Client: The target is a DUF4377 domain-containing protein from Flavobacterium: MKIAPILMLFIFFSCSAQKTKKKDILTIPNAPEIVYEVGSDEKMFEGAIKIKFAKNSKEGFEAETKYLEYKYGIINVDWKPFGSDFYKIKGKQYNFIHIQVFDKEDKTKEDFKTIYFDITDWFGKQ

The starting minibinder is: GLSEEEVQDIAYFAADDLRTAHKIKREHPDINNINPDLSLELEIKGNKVKMQPTAILDDDGRPKEITVKITVTDKNGKKTVYTLTYKEKSN

Computed backbone of the complex, before any changes:
């Protein structure tokens, strides 16, 4: 099914709570010291997933992979990266990762997605 | 080999990636693109696929026309080249 779930942006808030919604905070068992601040998919890099508390670029790039495994499954089985675009925009560093996501029932079917990470805190650190 | 639909799908993705890059350049003139290579390579059903999108821009830096060259190298090393062109609407 290729129909985008655009209609799924409905927010169930009582009263005036709409303006108080914050980014979701995610921790993953395989990355216990890493905190992911997950923004809105529809906002592209402005809703990027911020990876916090990686000590250096090695840990940061590993944290990107762990997030993608958490969300999409086993690397090279359920999804596969095929490129990255690195940008510095308004003082923040971003990695736009291009992935193939394979259908769970038919691995010859795939979708292409771009996932946006804010990598400011750790990119370039040894 | 790839079907026509598969080539069209990946060409559409590559064109959209190029549109996004130009949109960011227009909206953020202080941008520092650390990796400017927009050519992408991937594997689909054992074929190596290279995508090379290019654009003709208007005076505002908006794409007027996007051309995507798709090079498919099959398992035997045979290459097939596709060229897809998208005419963009001015707004």
């Amino acid at each position: 099914m290729k129909i985008a779930p655009i209609l799924m942006l409905f927010i169930f808030f009582s009263c005036s709570a709409q303006k108080t919604k914050k980014k979701d905070i995610l921790t993953i068992p395989n990355a216990p010291e890493i905190v992911y601040e997950v923004g809105s998919d529809e906002k592209m890099f402005e809703g990027a997933i911020k990876i916090k508390f990686a000590k250096n670029s090695k840990e940061g790039f590993e944290a990107e992979t762990k997030y993608l495994e958490y969300k999409y499954g086993i690397i090279n089985v359920d999804w596969k990266p095929f490129g990255s675009d690195f940008y510095k925009i308004k003082g923040k560093q971003y990695n736009f990762i291009h992935i193939q996501v394979f259908d769970k029932e038919d691995k010859t079917k795939e979708d292409f997605k771009t996932i946006y990470f804010d990598i400011t805190d750790w990119f370039g650190k040894q | 080999g790839l079907s026509e639909e598969e080539v069209q799908d990946i060409a559409y993705f590559a064109a959209d990636d190029l549109r996004t890059a130009h949109k960011i350049k227009r909206e953020h003139p202080d941008i520092n693109n650390i990796n400017p290579d927009l050519s992408l390579e991937l594997e689909i059903k054992g074929n190596k696929v290279k995508m090379q999108p290019t654009a003709i821009l208007d005076d505002d830096g908006r794409p007027k026309e996007i051309t995507v060259k798709i090079t498919v190298t099959d398992k035997n090393g045979k290459k097939t080249v596709y060229t897809l062109t998208y005419k963009e609407k001015s707004n």

Consultant: All the structures and outcomes here are computed predictions, not measurements, and real binding may differ.

Client: The first trial is D9K, in the binder's first helix, where Asp9 has no lasting contact with the target. If we swap it in, does the binder hold on any differently?

Consultant: Yes, it is predicted to hold on far better. Lys9 forms a salt bridge with the target's Asp111, hydrogen-bonds to the backbone of Glu110 and lies against Phe112. Lysine's long stem and positive tip probably suit this aromatic and acidic patch. Although binder Ile31 and Ile44 lose some packing, this variant becomes the baseline.

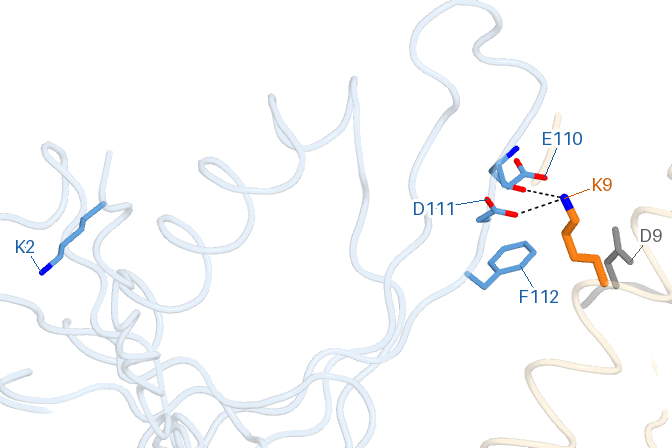
D9K, with the old side chain gray, the new one orange, and target Lys2, Glu110, Asp111 and Phe112 blue. Throughout, dashed lines are the polar contacts of just the one model drawn; only those that persist from model to model count as bonds in the text.

Client: In the binder's second strand, Met51 grazes target Phe82 and Thr54 has no regular partner. Is binding impaired by M51Q/T54S?

Consultant: Yes, predicted binding is severely impaired. The binder can no longer be placed reliably on the target. Such sparse original contacts don't explain the loss, and neither substitution can be blamed alone.

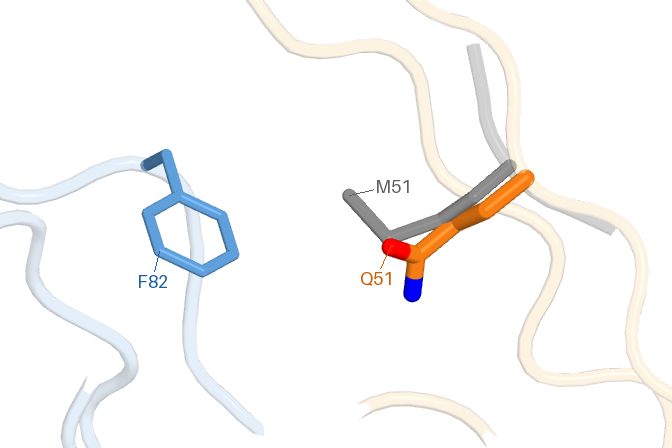
M51Q beside target Phe82.

Client: Glu43, in the binder's first strand, has a backbone hydrogen bond with target Gln100. Is E43H predicted to strengthen or weaken binding?

Consultant: To weaken it greatly. His43 only brushes Gln100, and the bond is gone. Binder Leu40 also parts from target Phe82, and Leu42 from Gln100, suggesting that the whole strand sits less well.

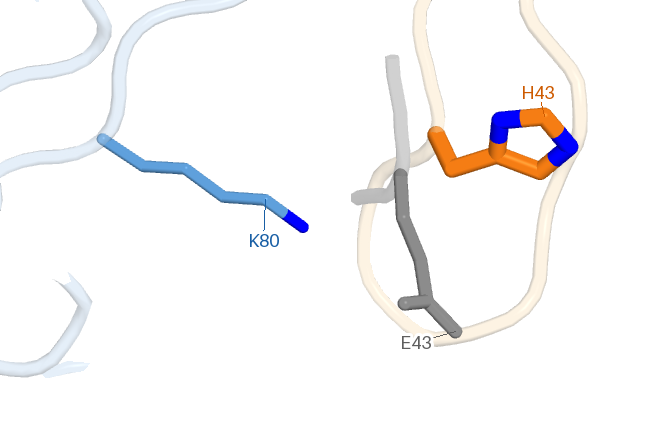
E43H with target Lys80.

Client: I24L/E43Y changes that position along with the binder's helix residue Ile24, which rests on target Phe45, Ile89 and Phe96. Is this variant predicted to bind more strongly?

Consultant: No, it appears comparable, so the baseline stays. Leu24 keeps Phe45 and Phe96 and trades Ile89 for target Tyr87, as seems reasonable for a similar hydrophobic side chain. Tyr43 retains the backbone bond with Gln100, which may matter more than having glutamate there.

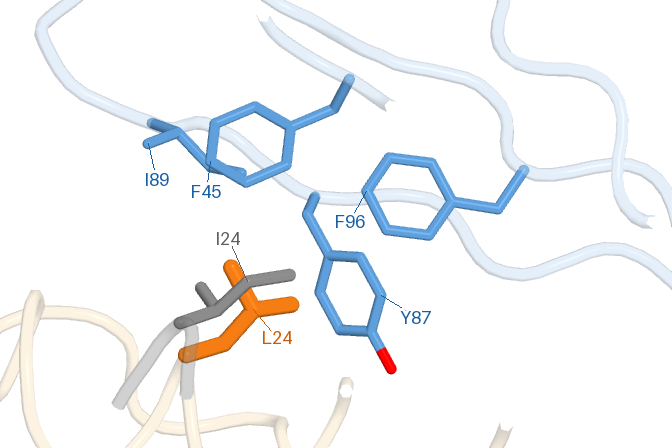
I24L among target Phe45, Tyr87, Ile89 and Phe96.

Client: Phe13, on the binder's helix, nestles against target Phe82, His98, Phe112 and Lys113. Does F13H favour binding or disfavour it?

Consultant: The prediction is that it disfavours it. His13 keeps Phe112 and Lys113 but loses Phe82 and His98. A smaller, more polar ring probably fills this aromatic site poorly, and new hydrogen bonds from binder Asp17 to target His98 and Thr114 don't make up the difference.

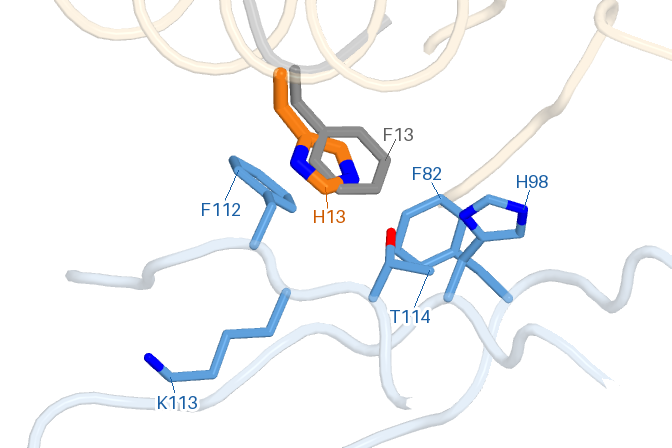
F13H with target Phe82, His98, Phe112, Lys113 and Thr114.

Client: Leu42, in the binder's first strand, touches target Phe82, Gln100 and Phe112. With L42A, does the binder hold on any differently?

Consultant: Yes, its predicted hold is weaker. Ala42 reaches only Phe82. A methyl group is probably too short to span the two target rings as leucine does.

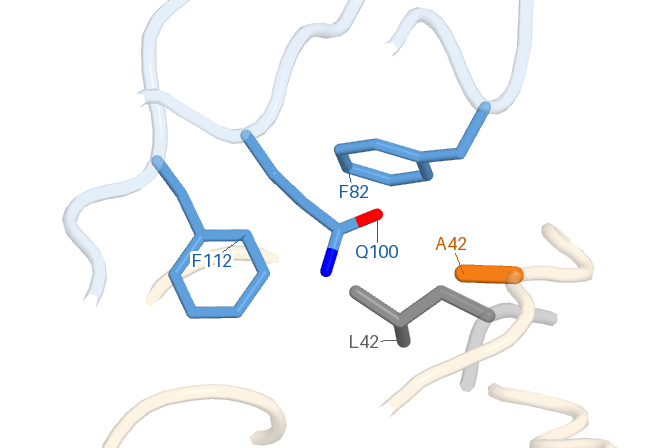
L42A with target Phe82, Gln100 and Phe112.

Client: Back to binder Phe13 and its target partners Phe82, His98, Phe112 and Lys113. Is binding impaired by F13V?

Consultant: Yes, it is predicted to be badly impaired. No dependable bound arrangement emerges, so there are no new contacts to read. Valine is hydrophobic but short and branched, which suggests that this site also needs reach or a flat ring.

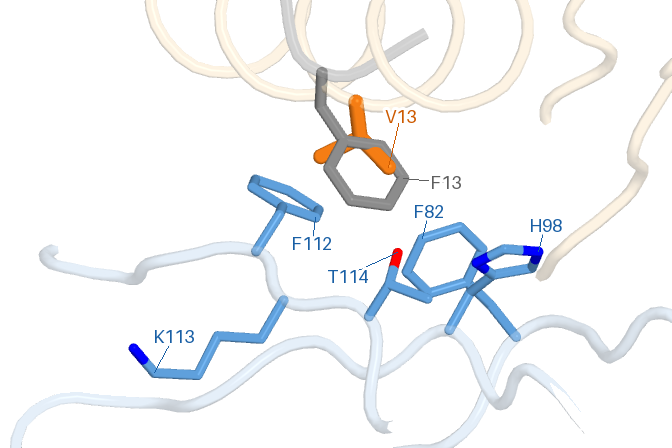
F13V with target Phe82, His98, Phe112, Lys113 and Thr114.

Client: F13K/H28F replaces the same phenylalanine and the binder's loop residue His28, which meets target Phe45, Ile89 and Lys90. Is it predicted to strengthen or weaken binding?

Consultant: To weaken it sharply, again leaving the binder's placement uncertain. Losing the ring at position 13 is a plausible cause, given the histidine and valine results, but the effect of H28F can't be separated out.

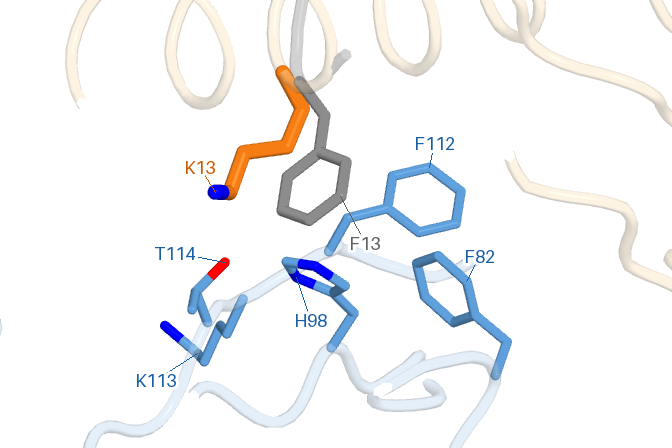
F13K laid onto the earlier design's pose, with target Phe82, His98, Phe112, Lys113 and Thr114.

Client: Glu6, on the binder's helix, sits near another negative charge, target Glu110. Is E6R predicted to bind more strongly?

Consultant: No, it appears to bind more weakly. Arg6 does lie against Glu110, forming a salt bridge, and it hydrogen-bonds to the backbone of target Thr108. However, binder Leu42 loses its packing with target Gln100, and Glu43 its backbone bond. The new charge pair may come at the expense of the strand's fit.

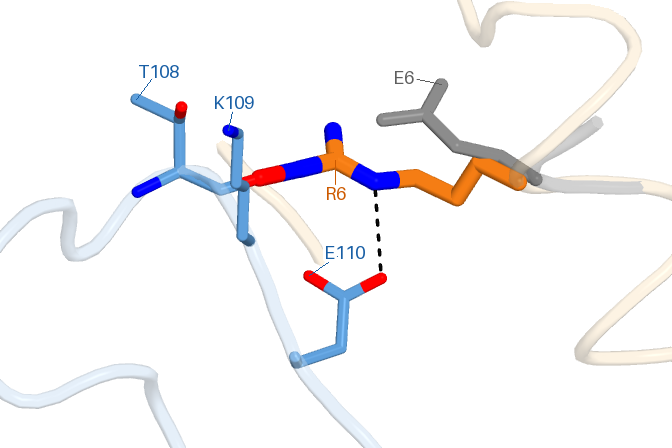
E6R with target Thr108, Lys109 and Glu110.

Client: The binder's loop residues Asn32 and Ile34 make no consistent contact with the target. Does N32E/I34S favour binding or disfavour it?

Consultant: It strongly favours predicted binding, and both substitutions join D9K in the baseline. Glu32 pairs backbone to backbone with target Lys88, and Ser34 with Phe86, each also resting against its partner. Binder Ile31 and Asn33 settle against target Tyr87, with Asn33 adding a hydrogen bond. The more polar loop seems to lie along the target strand, though neither substitution can take the credit alone.

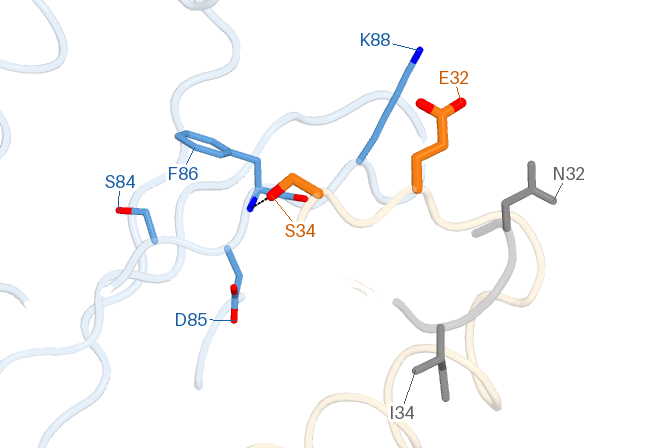
N32E/I34S, with the old binder laid onto the new pose, beside target Ser84, Asp85, Phe86 and Lys88.

Client: Asp17, on the binder's helix, lies close to the similarly charged target Asp85. If we swap in D17R, does the hold change?

Consultant: Yes, the binder is expected to hold on better, and D17R enters the baseline. Arg17 forms a salt bridge with Asp85 and both leans on and hydrogen-bonds to target His98. Turning repulsion into attraction probably outweighs the contacts lost, which include those of binder Asn35 with Asp85.

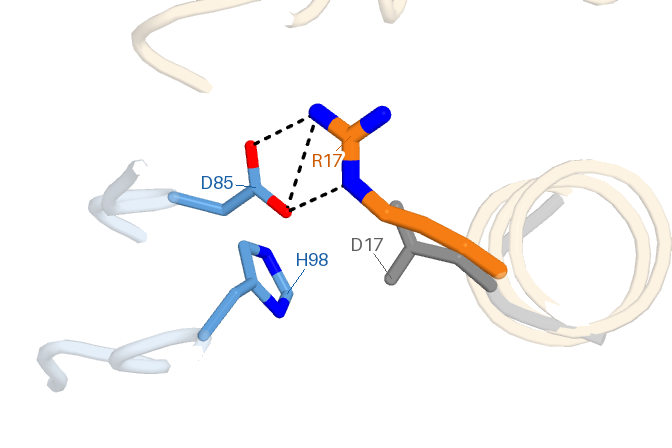
D17R with target Asp85 and His98.

Client: Binder Ser34 lies against target Phe86 and bonds to its backbone. Is binding impaired by S34D?

Consultant: No, predicted binding is preserved, and the baseline keeps serine. Asp34 has no stable partner, binder Glu32 lets go of target Lys88, and binder Asn33 loses its hydrogen bond to target Tyr87. The contacts don't explain this tolerance, which cautions against attributing the loop's earlier gain to those bonds alone.

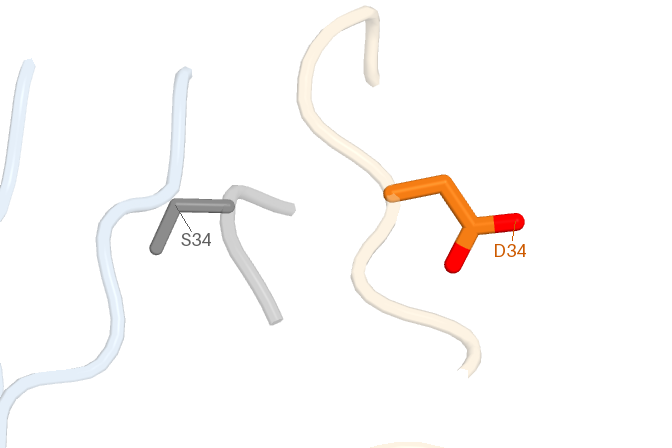
S34D, with the old binder laid onto the new pose and no target residue near enough to draw.

Client: Next along the binder's loop, Asn35 now only skims target Asp85. Is N35S predicted to strengthen or weaken binding?

Consultant: Neither; predicted binding stays about the same, so it isn't kept. Ser35 makes no persistent contact, and there is probably little to lose here.

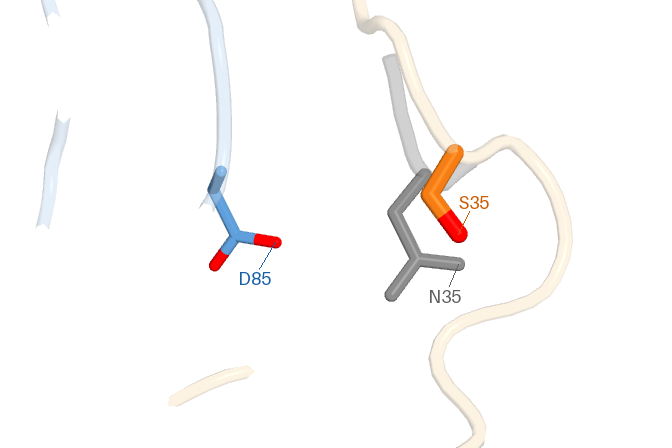
N35S near target Asp85.

Client: Ile44, in the binder's first strand, lightly touches target Gln100, Glu110 and Phe112. Is I44D predicted to bind more strongly?

Consultant: No, it appears comparable to the baseline, which stands. Asp44 puts a negative charge near Glu110, and binder Leu42 slips off Gln100. New hydrogen bonds may compensate, from binder Asn35 to target Ser84 and Asp85, and from binder Glu43 to target Lys80.

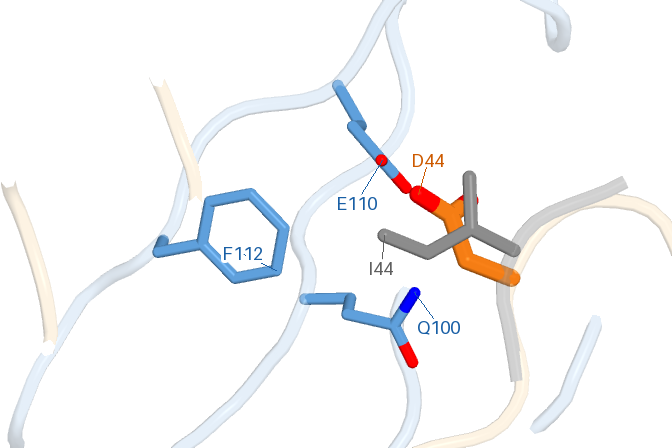
I44D with target Gln100, Glu110 and Phe112.

Client: Asp30, in the binder's loop, has no settled partner on the target. Does D30F favour binding or disfavour it?

Consultant: Neither, it seems from the prediction, and Asp30 stays. Phe30 just grazes target Lys88, while binder Asn35 gains hydrogen bonds to target Ser84 and Asp85. A large ring presumably adds little without a surface to bury itself against.

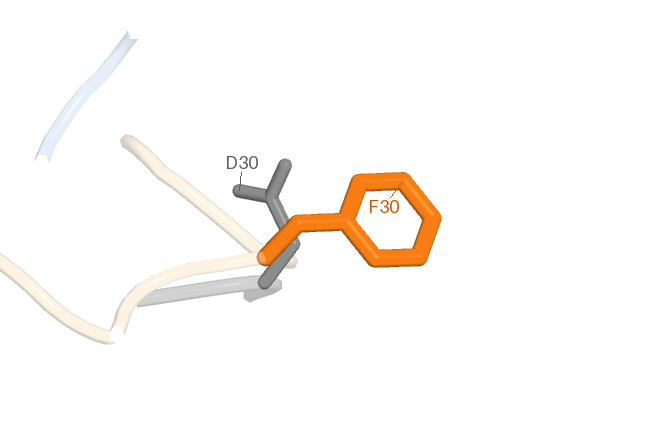
D30F, with no target residue close enough to be shown.

Client: The binder's loop residue Ile31 rests on target Tyr87 and Ile89, and its strand residue Met51 brushes target Phe82. Does I31A/M51Q hold on any differently?

Consultant: Not really; the modelled hold is much as before, and the baseline is unchanged. Ala31 has only glancing contact with target Lys88 and Ile89, and Gln51 with Phe82, so neither original side chain looks essential. That casts some suspicion on T54S in the earlier pair, although the baseline has changed since then.

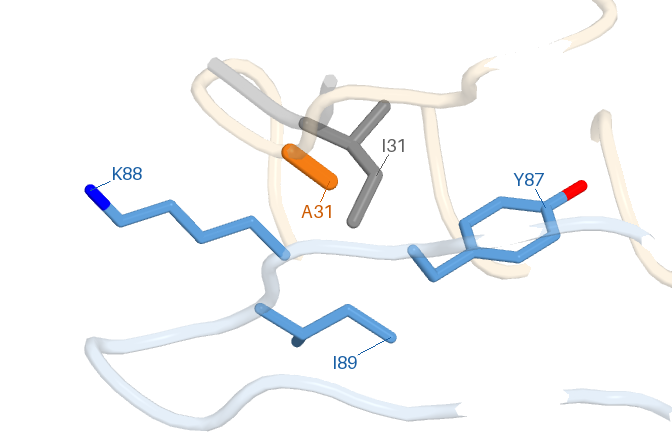
I31A with target Tyr87, Lys88 and Ile89.

Client: S34E/I44E replaces binder Ser34, bonded to target Phe86, and binder Ile44, at the fringe of target Gln100, Glu110 and Phe112. Is binding impaired?

Consultant: No, it's predicted to be preserved, and neither is carried forward. Glu34 leaves Phe86, and binder Asn33 loses its bond to target Tyr87. Glu44 hydrogen-bonds to Gln100 but sits near the negative Glu110. As with aspartate, both positions seem to tolerate an acid.

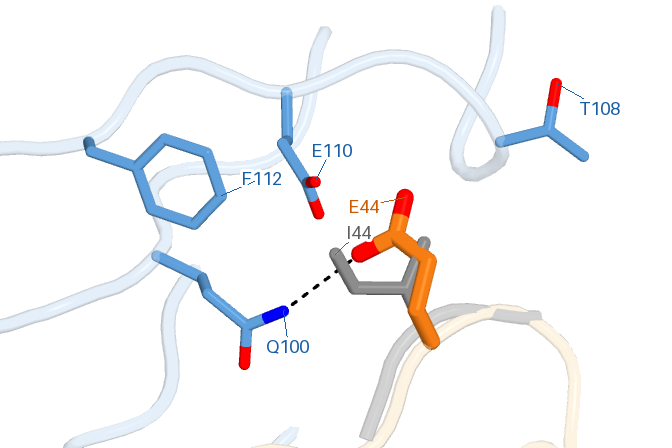
I44E with target Gln100, Thr108, Glu110 and Phe112.

Client: In the binder's first strand, Glu41 skims target Phe82, while Leu42 fits against Phe82, Gln100 and Phe112. Is E41N/L42Y predicted to strengthen or weaken binding?

Consultant: Neither; predicted binding is about level, and the baseline remains. Asn41 still skims Phe82. Tyr42 keeps leucine's partners and adds packing and a hydrogen bond with target Glu110, while binder Glu43 loses a salt bridge to target Lys80. Set beside the alanine result, this suggests that position 42 needs bulk but accepts different shapes.

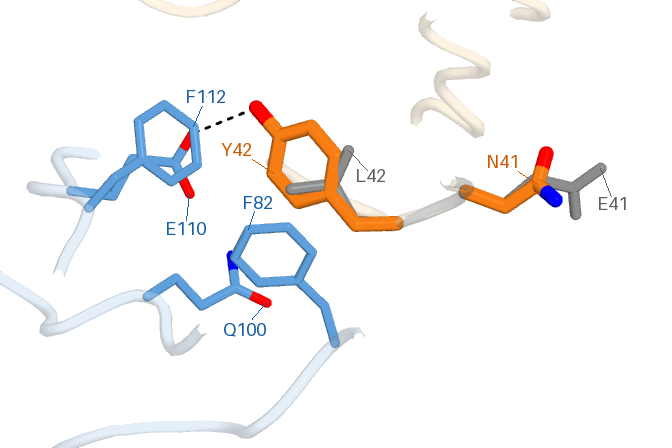
E41N/L42Y with target Phe82, Gln100, Glu110 and Phe112.

Client: Binder Arg17 engages target Asp85 and His98, whereas binder Asp30 has no regular contact. Is R17E/D30Q predicted to bind more strongly?

Consultant: No, it appears to bind more weakly. Glu17 still touches His98 and hydrogen-bonds to target Thr114, but the salt bridge is gone, and Gln30 finds no partner. Losing the positive charge is the likelier cause, consistent with D17R, though this trial doesn't isolate it.

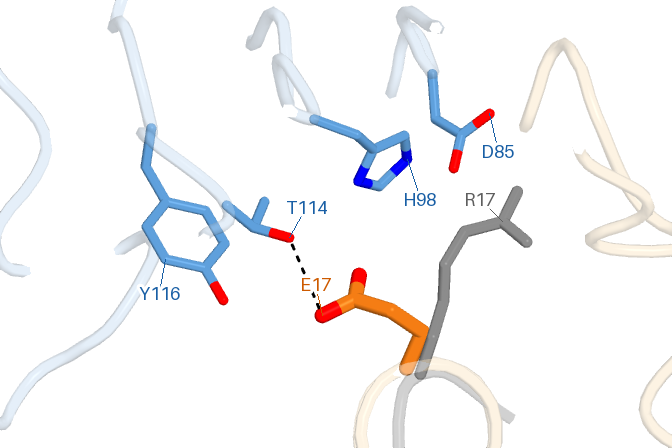
R17E with target Asp85, His98, Thr114 and Tyr116.

Client: Which design comes out best overall?

Consultant: The one carrying D9K/D17R/N32E/I34S, which is predicted to bind far better than the start, with a confidently modelled interface: GLSEEEVQKIAYFAADRLRTAHKIKREHPDIENSNPDLSLELEIKGNKVKMQPTAILDDDGRPKEITVKITVTDKNGKKTVYTLTYKEKSN

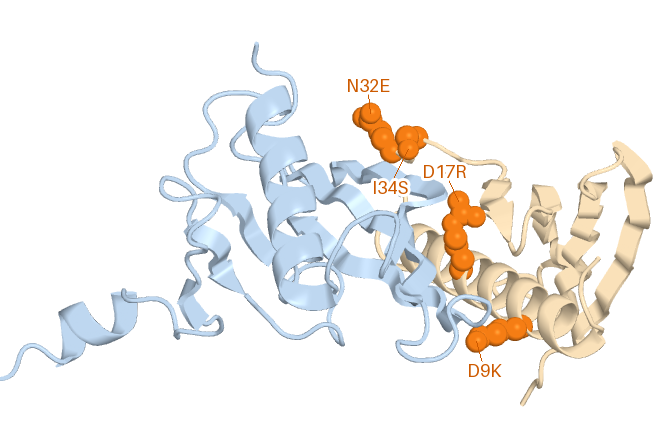
The whole final complex, with the target pale blue, the binder pale orange and the side chains that differ from the start as orange spheres.

Client: So what does this target want from a binder?

Consultant: The predictions favour large hydrophobic side chains over the target's Phe82, His98 and Phe112. On the binder, that means phenylalanine at 13 and leucine or something similarly bulky at 42, supported by Ile10 and Leu40. An aliphatic residue at binder position 24 covers a second patch, around target Phe45 and Phe96.

They also favour positive charges on the binder's helix, with Lys9 facing target Asp111 and Arg17 facing target Asp85. In the binder's loop, Glu32 and Ser34 are favoured together and lie along target Phe86 to Lys88, though position 34 also accepts acids. Binder positions 30, 31, 35, 41 and 44 tolerate the substitutions tried without a predicted gain.

The predictions argue against a smaller or more polar residue at binder position 13, a very short one at 42, or an acid at 17. They also argue against substitutions that cost the backbone bond between binder position 43 and target Gln100, even when a new salt bridge comes in exchange.